Scientist: A lone tryptophan sits in the helical surface that this binder covers. The target is a MerR family transcriptional regulator from Paeniclostridium sordellii, and the binder is a 93-residue minibinder.

The target sequence is MIRTYRKMKKITQKELAEKLNVSQGYISKLEKGHGNPTLEQIIHLADALGISAYSLASWLIDMKLMADYNTEYANELGVFIA

The starting binder is PSAPERALPAPFPGFERARSLLIQIVALGDTSEEGKRLIREPFRLLRETKRTMDAFADGKITDAQFARRVRAITREARRVVRKIEARLRRVRQ

The two are predicted to dock like this:
């Protein structure tokens, strides 16, 4: 989602990083789904990308749940998923 | 760019609602095959959404193709939410 909308707006990772006052490496990590951004960072990312902060937050939560669905949390929530 | 993109829901606007409803179905003890199939649908759509986003970011699809795929996913997500809502009503009866 972050990489997709960044590319849609035709801005570089470096430009996005500068806008958020973070490193380019941190933006790269977030784009790969490995970061844990703060709520403030989520709001600033969403604004910079021209998307809803709720949409970005929902995506990040859903990606986490999907990863956990294949691991520990699937056993707790997934009585009906298997 | 902000108003149309801010007004455009995420490619999966029904996933939050679908998750909430599925948690309720699970809490009510629904072990039916219909319930099991319905639980899988939001995750399938989420994977399809991720694939569509990656294809755009990789330059494999155009803006128009991306928008068309997002609209199709959104319509399907609404249908899935309606099915889950209907199942929840039946389980509560």
């Amino acid at each position: 989602m972050i990489r997709t909308y960044r590319k849609m707006k035709k801005i570089t990772q470096k430009e996005l990083a500068e806008k958020l006052n973070v490193s380019q490496g941190y933006i790269s990590k977030l784009e790969k789904g490995h970061g844990n951004p703060t709520l403030e960072q989520i709001i600033h990312l969403a604004d910079a990308l021209g998307i809803s902060a709720y949409s970005l937050a929902s995506w990040l939560i859903d990606m986490k749940l999907m990863a956990d669905y294949n691991t520990e949390y699937a056993n707790e929530l997934g009585v009906f998923i298997a | 760019p902000s108003a149309p993109e801010r007004a455009l829901p995420a490619p999966f606007p029904g996933f939050e609602r679908a998750r909430s409803l599925l948690i309720q179905i699970v809490a009510l003890g629904d072990t039916s095959e219909e319930g099991k199939r319905l639980i899988r649908e939001p995750f399938r759509l989420l994977r399809e959404t991720k694939r569509t986003m990656d294809a755009f970011a990789d330059g494999k699809i155009t803006d128009a193709q991306f928008a068309r795929r997002v609209r199709a996913i959104t319509r399907e997500a609404r249908r899935v939410v309606r099915k889950i809502e209907a199942r929840l009503r039946r389980v509560r009866q």

How do they fit together?

Colleague: All structures and outcomes here are computed, and none has been checked by experiment. That tryptophan, target Trp59, meets binder Phe12 from helix 1 and Thr49, Lys50 and Met53 from helix 2. Binder Arg19 forms a salt bridge with target Asp62. Each variant is compared with the incumbent, the best design so far.

Scientist: Does F12N tend to improve or spoil binding?

Colleague: It seems to do neither in the prediction, so the incumbent stays. Binder Phe12 lies against target Trp59, while the smaller, polar asparagine finds no lasting partner. The binder shifts and its Val26 leaves target Phe80. The contacts don't explain why these losses are tolerated.

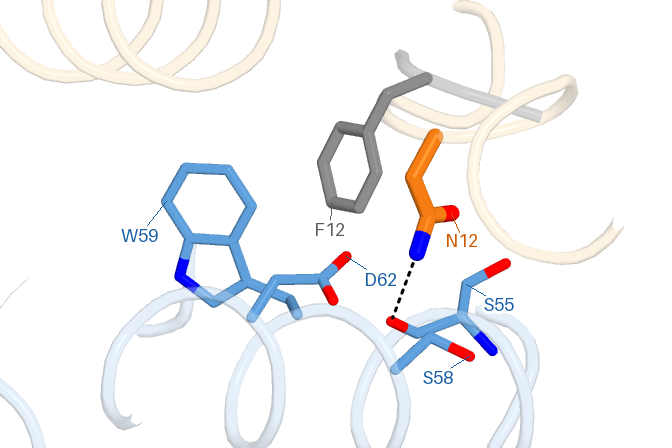
F12N, with the old side chain gray, the new one orange, and target Ser55, Ser58, Trp59 and Asp62 blue. These views use one predicted model apiece and draw its polar contacts as dashes; some don't hold up in repeat predictions, and the text doesn't count them.

Scientist: Which direction does binding move with F66T?

Colleague: Downward, as predicted. Binder Phe66, in helix 3, rests against target Thr4 and Met8, and with threonine the binder cannot be placed reliably. A short, polar side chain probably cannot replace the ring's hydrophobic surface.

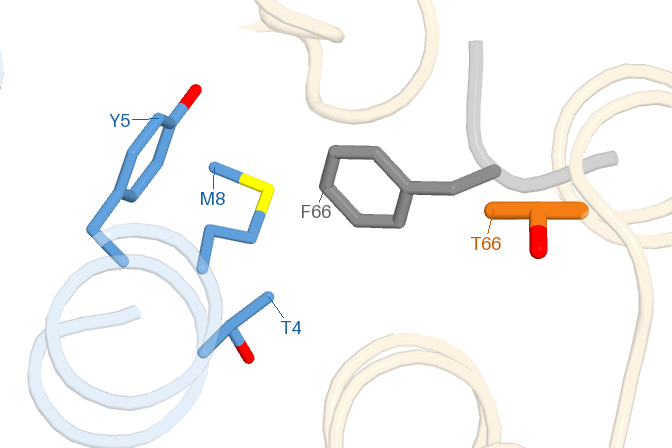
F66T beside target Thr4, Tyr5 and Met8.

Scientist: Does binding get worse or better with K36R?

Colleague: Most likely neither, by the prediction. Lys36, in binder helix 2, touches target Phe80; arginine keeps the charge but holds no steady contact. As the binder shifts, its Ile39 also leaves Phe80 and its Lys50 reaches target Met63, which may compensate.

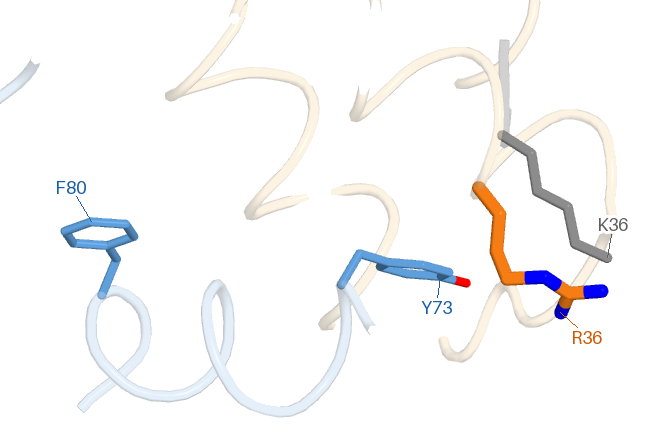
K36R with target Tyr73 and Phe80.

Scientist: How do V26M, I39F, M53Y and F56W together affect recognition of the target?

Colleague: Predicted recognition suffers badly. In the incumbent, binder Val26 and Ile39 meet target Phe80, binder Met53 lies against target Met1, Thr4 and Trp59, and binder Phe56 covers target Thr4 and Met8. The variant has no dependable placement. Enlarging all four may crowd the interface, but no single edit can be blamed.

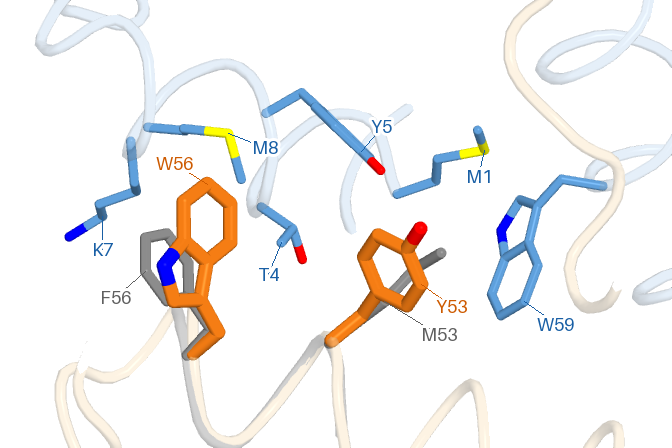
M53Y and F56W laid onto the earlier design's pose, near target Met1, Thr4, Met8 and Trp59.

Scientist: Is E5V predicted to strengthen or weaken binding?

Colleague: Neither; predicted binding stays about the same. Glu5, in binder helix 1, has no stable partner, whereas valine reaches target Tyr5 and Met8. The binder also moves, pulling its Val26 and Ile39 off target Phe80 and perhaps cancelling the gain. The starting design remains the incumbent.

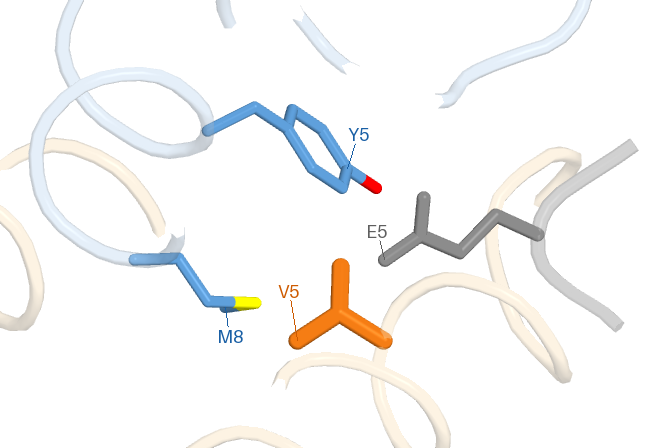
E5V near target Tyr5 and Met8, with the old binder laid onto the new pose.

Scientist: Does P42R improve binding or spoil it?

Colleague: It is predicted to improve it, and the edit is carried forward. Pro42, in binder helix 2, makes no sustained contact, but arginine forms a salt bridge with target Asp62. The binder resettles, its Ile39 trading target Phe80 for Glu76 and its Lys50 replacing its Leu46 against target Met63. Charge pairing is the likely benefit, though removing a proline from a helix may also help.

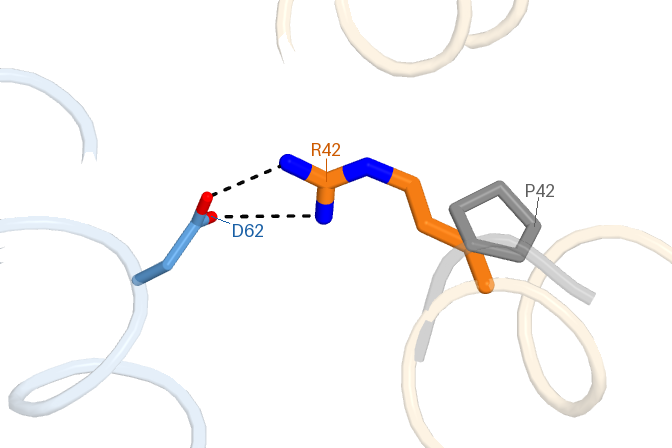
P42R with target Asp62.

Scientist: Which way does binding move with A7M, F12Y, E16A and A57R?

Colleague: Sharply downward in the prediction, with no trustworthy arrangement of the pair. Beforehand, binder Ala7 has no steady partner, binder Phe12 touches target Met1, Ser55 and Trp59, binder Glu16 hydrogen-bonds to target Ser55, and binder Ala57 meets target Arg3. Losing that hydrogen bond or putting two arginines together could hurt, but the effects cannot be separated.

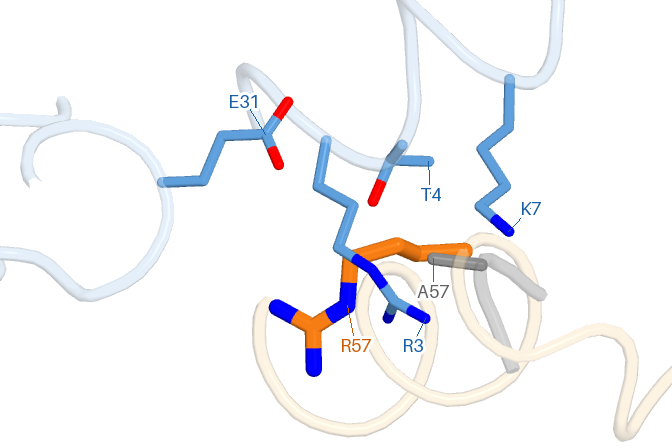
A57R laid onto the earlier design's pose, near target Arg3, Thr4, Lys7 and Glu31.

Scientist: Is binding worse or better with A57L alone?

Colleague: Much worse, the prediction says. Ala57, in binder helix 2, sits against target Arg3, and the leucine variant finds no convincing fit. A bulky hydrophobic group probably suits this positively charged spot poorly.

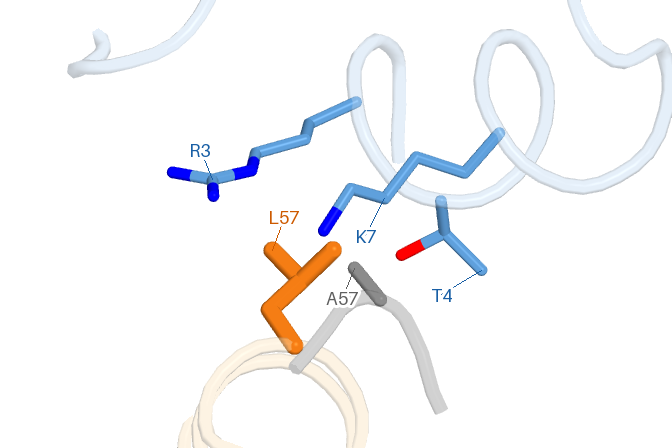
A57L beside target Arg3, Thr4 and Lys7.

Scientist: What does D30L do to recognition?

Colleague: Modelled recognition suffers. Asp30, in a binder loop, hydrogen-bonds to target Tyr73 through both backbone and side chain, and leucine keeps neither bond. The shifted binder brings its Ile39 and Arg40 onto target Tyr69, but that apparently doesn't repay the polar contacts.

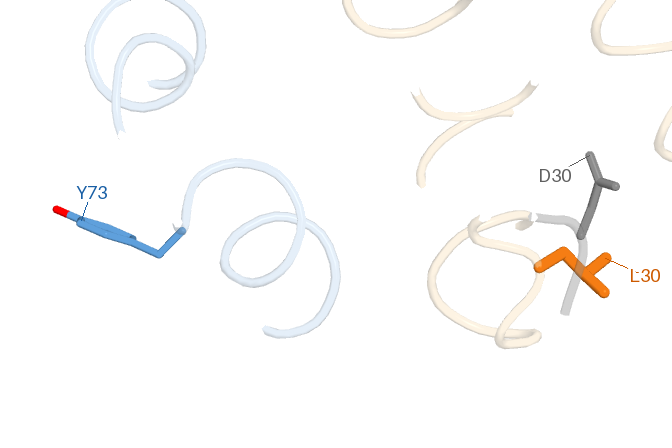
D30L with target Tyr73.

Scientist: Should we expect I23Y to strengthen or weaken binding?

Colleague: Neither; computed binding is about level. Ile23, in binder helix 1, touches target Val79, and tyrosine touches target Ile81 instead, while binder Ile39 leaves target Glu76. One hydrophobic contact seems to stand in for another, and the edit is not kept.

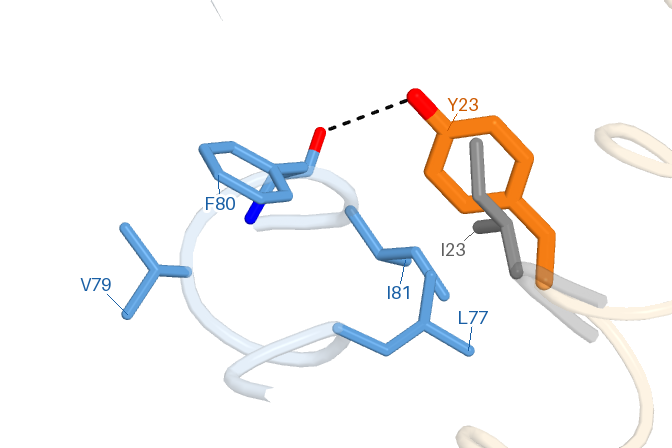
I23Y among target Leu77, Val79, Phe80 and Ile81.

Scientist: Does K50T tend to improve or spoil binding?

Colleague: It spoils predicted binding severely. Lys50, in binder helix 2, lies along target Trp59 and Met63, whereas threonine only grazes Trp59. The binder shifts and, despite new contacts elsewhere, its Phe12 loses target Met1 and Trp59. Lysine's long hydrocarbon stem probably serves as a packing surface here.

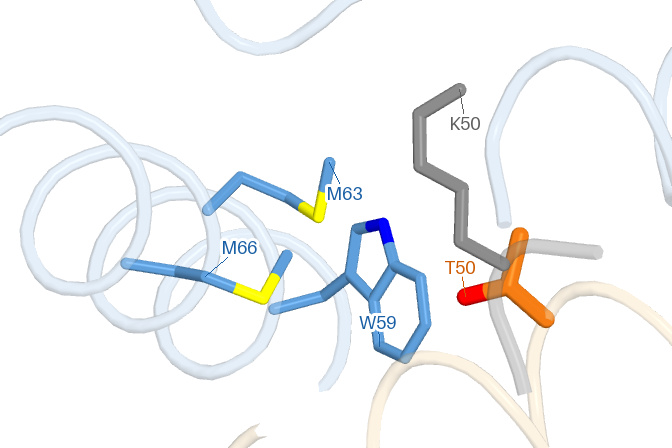
K50T beside target Trp59, Met63 and Met66.

Scientist: Where does binding go with M53E?

Colleague: Downward, as modelled. Binder Met53 nestles against target Met1, Thr4 and Trp59, with a backbone hydrogen bond to Thr4. Glutamate exchanges all that for a hydrogen bond to the backbone of Met1, and binder Phe12 comes off Met1 and Trp59 as the pose changes. A charge seems ill suited to this largely nonpolar patch.

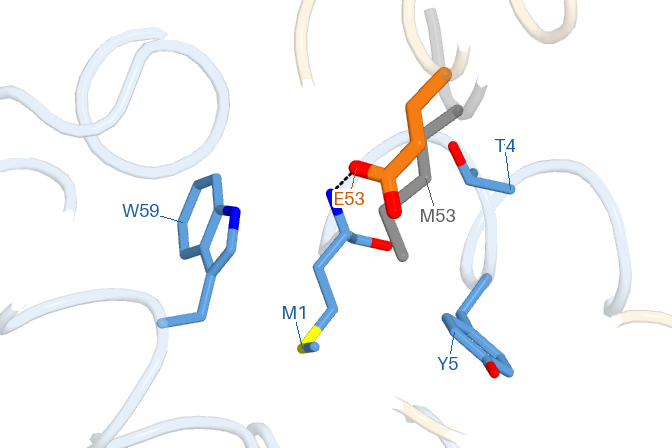
M53E with target Met1, Thr4, Tyr5 and Trp59.

Scientist: Does binding get worse or better with M53T?

Colleague: Far worse, according to the prediction. Threonine keeps the packing and backbone hydrogen bond with target Thr4 but loses target Met1 and Trp59. The binder moves, and its Phe66 leaves target Met8. Threonine is probably too short to span the patch.

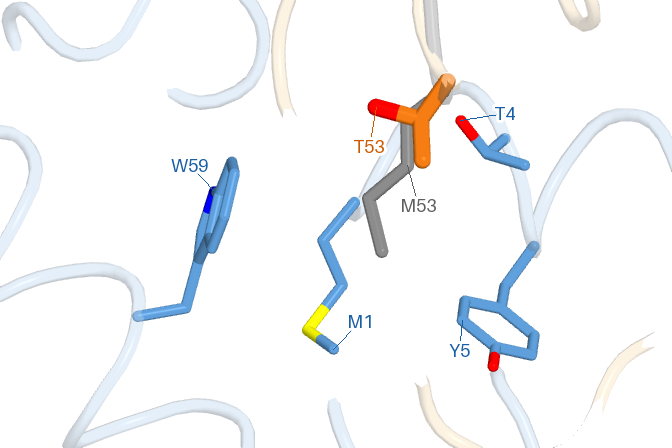
M53T beside target Met1, Thr4, Tyr5 and Trp59.

Scientist: And how does M53S affect recognition?

Colleague: Predicted recognition suffers, though less than with threonine. Of methionine's contacts, serine retains only the backbone hydrogen bond to target Thr4, while binder Pro11 gains target Tyr5. Length alone cannot explain the order, since serine is smaller. The pose holds here, so threonine's branching may carry an extra cost.

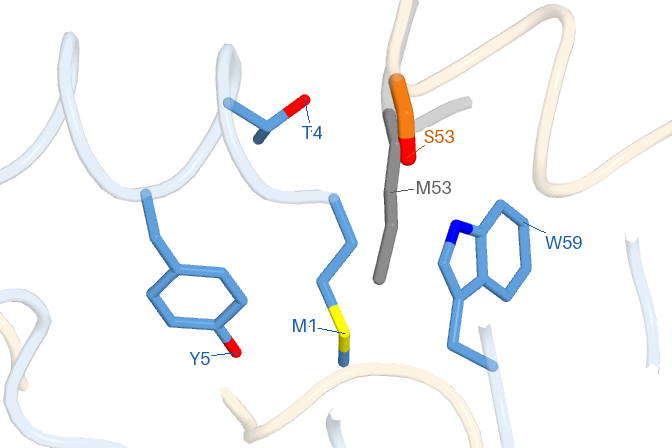
M53S near target Met1, Thr4, Tyr5 and Trp59.

Scientist: Is P9D predicted to strengthen or weaken binding?

Colleague: It is predicted to strengthen it, and joins P42R in the incumbent. Pro9, in binder helix 1, simply rests on target Tyr5, whereas aspartate hydrogen-bonds to it. That bond appears to outweigh the packing lost between binder Val26, Ile39 and Phe56 and target Leu77, Glu76 and Thr4, respectively.

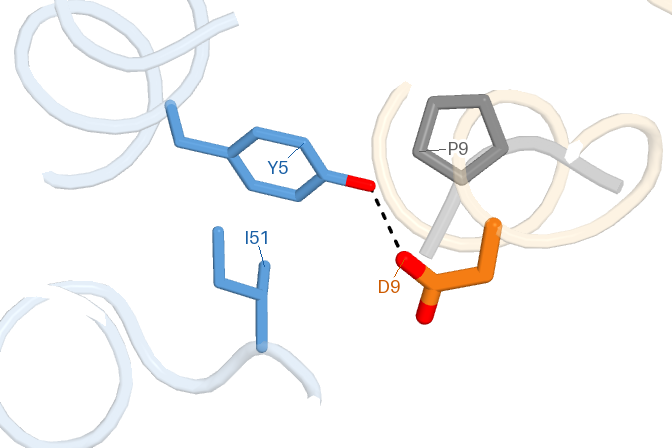
P9D with target Tyr5 and Ile51.

Scientist: Do P1S, E5V, G14V and A57D together improve or spoil binding?

Colleague: They improve predicted binding, and all four are kept. Binder positions 1 and 14 have no steady contact before or after. Binder Val5 settles against target Met8, which glutamate only brushed. Binder Asp57 keeps alanine's contact with target Arg3 and backbone hydrogen bond to target Lys7, adding packing and a hydrogen bond with target Thr4. An acid plausibly suits those basic neighbours.

Binder Leu8 also gains target Thr4 and a backbone hydrogen bond to Tyr5, and binder Phe56 regains Thr4, although binder Met53 loses its backbone bond there. The credit belongs to the group.

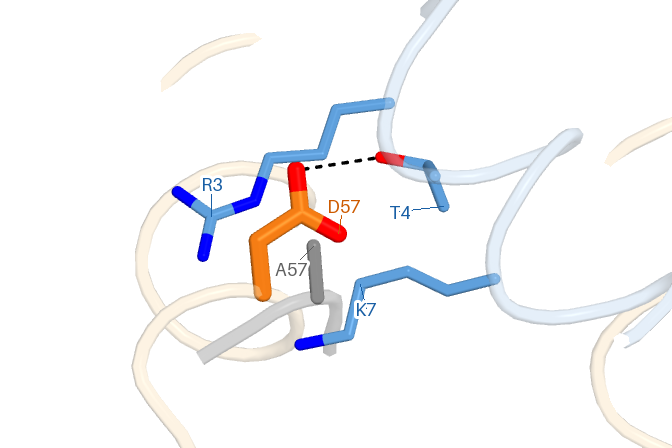
A57D beside target Arg3, Thr4 and Lys7.

Scientist: Which direction does binding move with M53W?

Colleague: Steeply downward, as computed. Tryptophan still touches target Met1 and Thr4 but loses target Trp59. The binder shifts, breaking the backbone hydrogen bonds of its Leu8 and Asp57 and lifting its Phe56 off target Met8. The rigid ring is probably too bulky for a space that flexible methionine fits.

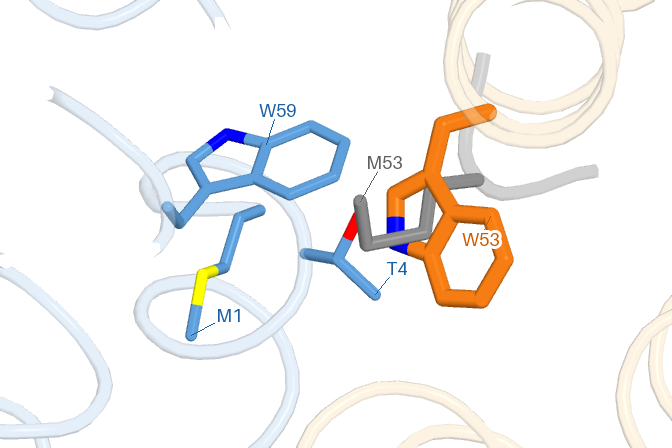
M53W with target Met1, Thr4 and Trp59.

Scientist: Is binding worse or better with I39V?

Colleague: Most likely neither; the prediction hardly changes, so isoleucine stays. Ile39, in binder helix 2, touches target Asn75, and valine touches both Asn75 and Leu77. This position seems to tolerate a slightly smaller hydrophobic side chain.

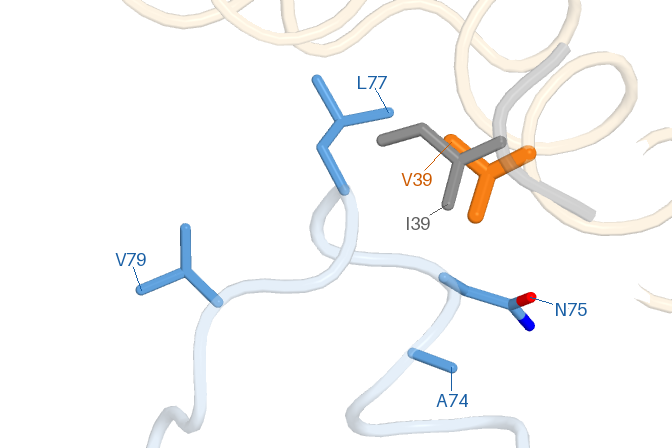
I39V near target Ala74, Asn75, Leu77 and Val79.

Scientist: What is the effect of L8Y, R40Q, D57Q and D58Q on recognition?

Colleague: Predicted recognition suffers greatly. Binder Leu8 contacts target Thr4, Tyr5 and Met8, while tyrosine holds none of them, and binder Val5 loses Met8 too. Binder Gln57 still hydrogen-bonds to target Thr4 but drops the backbone bond to target Lys7. Binder Gln40 gains a faint touch on target Asn75, and binder Gln58 loses one on target Arg3. Losing leucine's packing is a plausible cause, but it is not isolated.

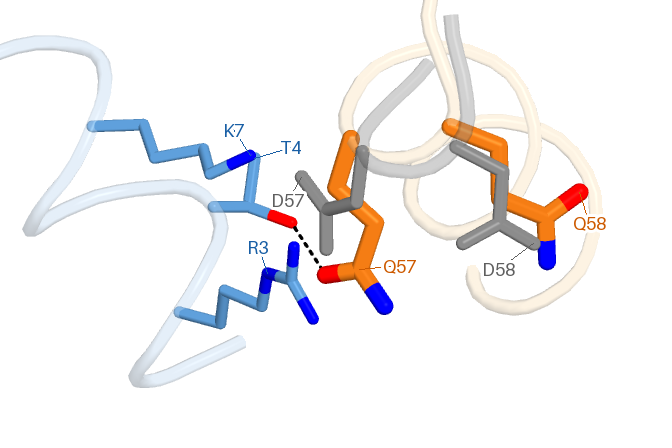
D57Q and D58Q with target Arg3, Thr4 and Lys7.

Scientist: Which design comes out best overall?

Colleague: The one carrying P1S, E5V, P9D, G14V, P42R and A57D. Its predicted binding is far better than the starting design's, and its interface is modelled with confidence.

Its sequence is SSAPVRALDAPFPVFERARSLLIQIVALGDTSEEGKRLIRERFRLLRETKRTMDAFDDGKITDAQFARRVRAITREARRVVRKIEARLRRVRQ

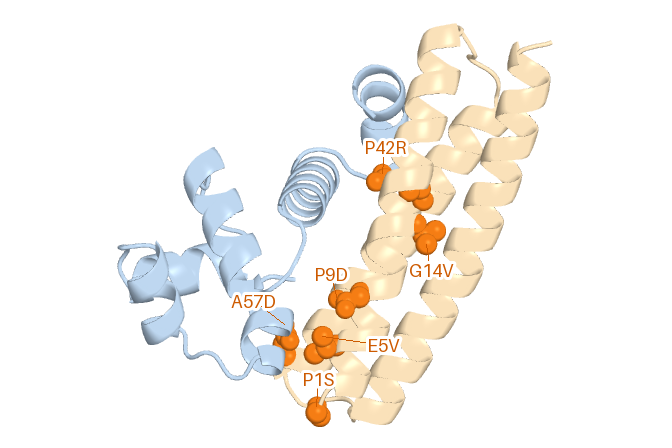
The final complex, with the target pale blue, the binder pale orange and side chains that differ from the start as orange spheres.

Scientist: So what does this target want from a binder?

Colleague: The predictions favor long, flexible side chains against target Trp59: lysine at binder position 50, and methionine at 53, which also reaches target Met1 and Thr4. Around target Thr4, Tyr5 and Met8, they favor hydrophobic cover from binder Leu8, Phe56 and Phe66, though only Phe66 is tested alone.

Around that packing, they favor matched polar partners. Binder Arg19 and Arg42 pair with target Asp62, binder Asp9 hydrogen-bonds to target Tyr5 and, on evidence from grouped edits, binder Glu16 and Asp57 suit target Ser55 and Thr4. Binder positions 12, 23, 36 and 39 tolerate the single edits tried, without gain.

In the binder, the predictions argue against threonine at 50 or 66, leucine at 30 or 57, and a short, acidic or bulky aromatic replacement for Met53.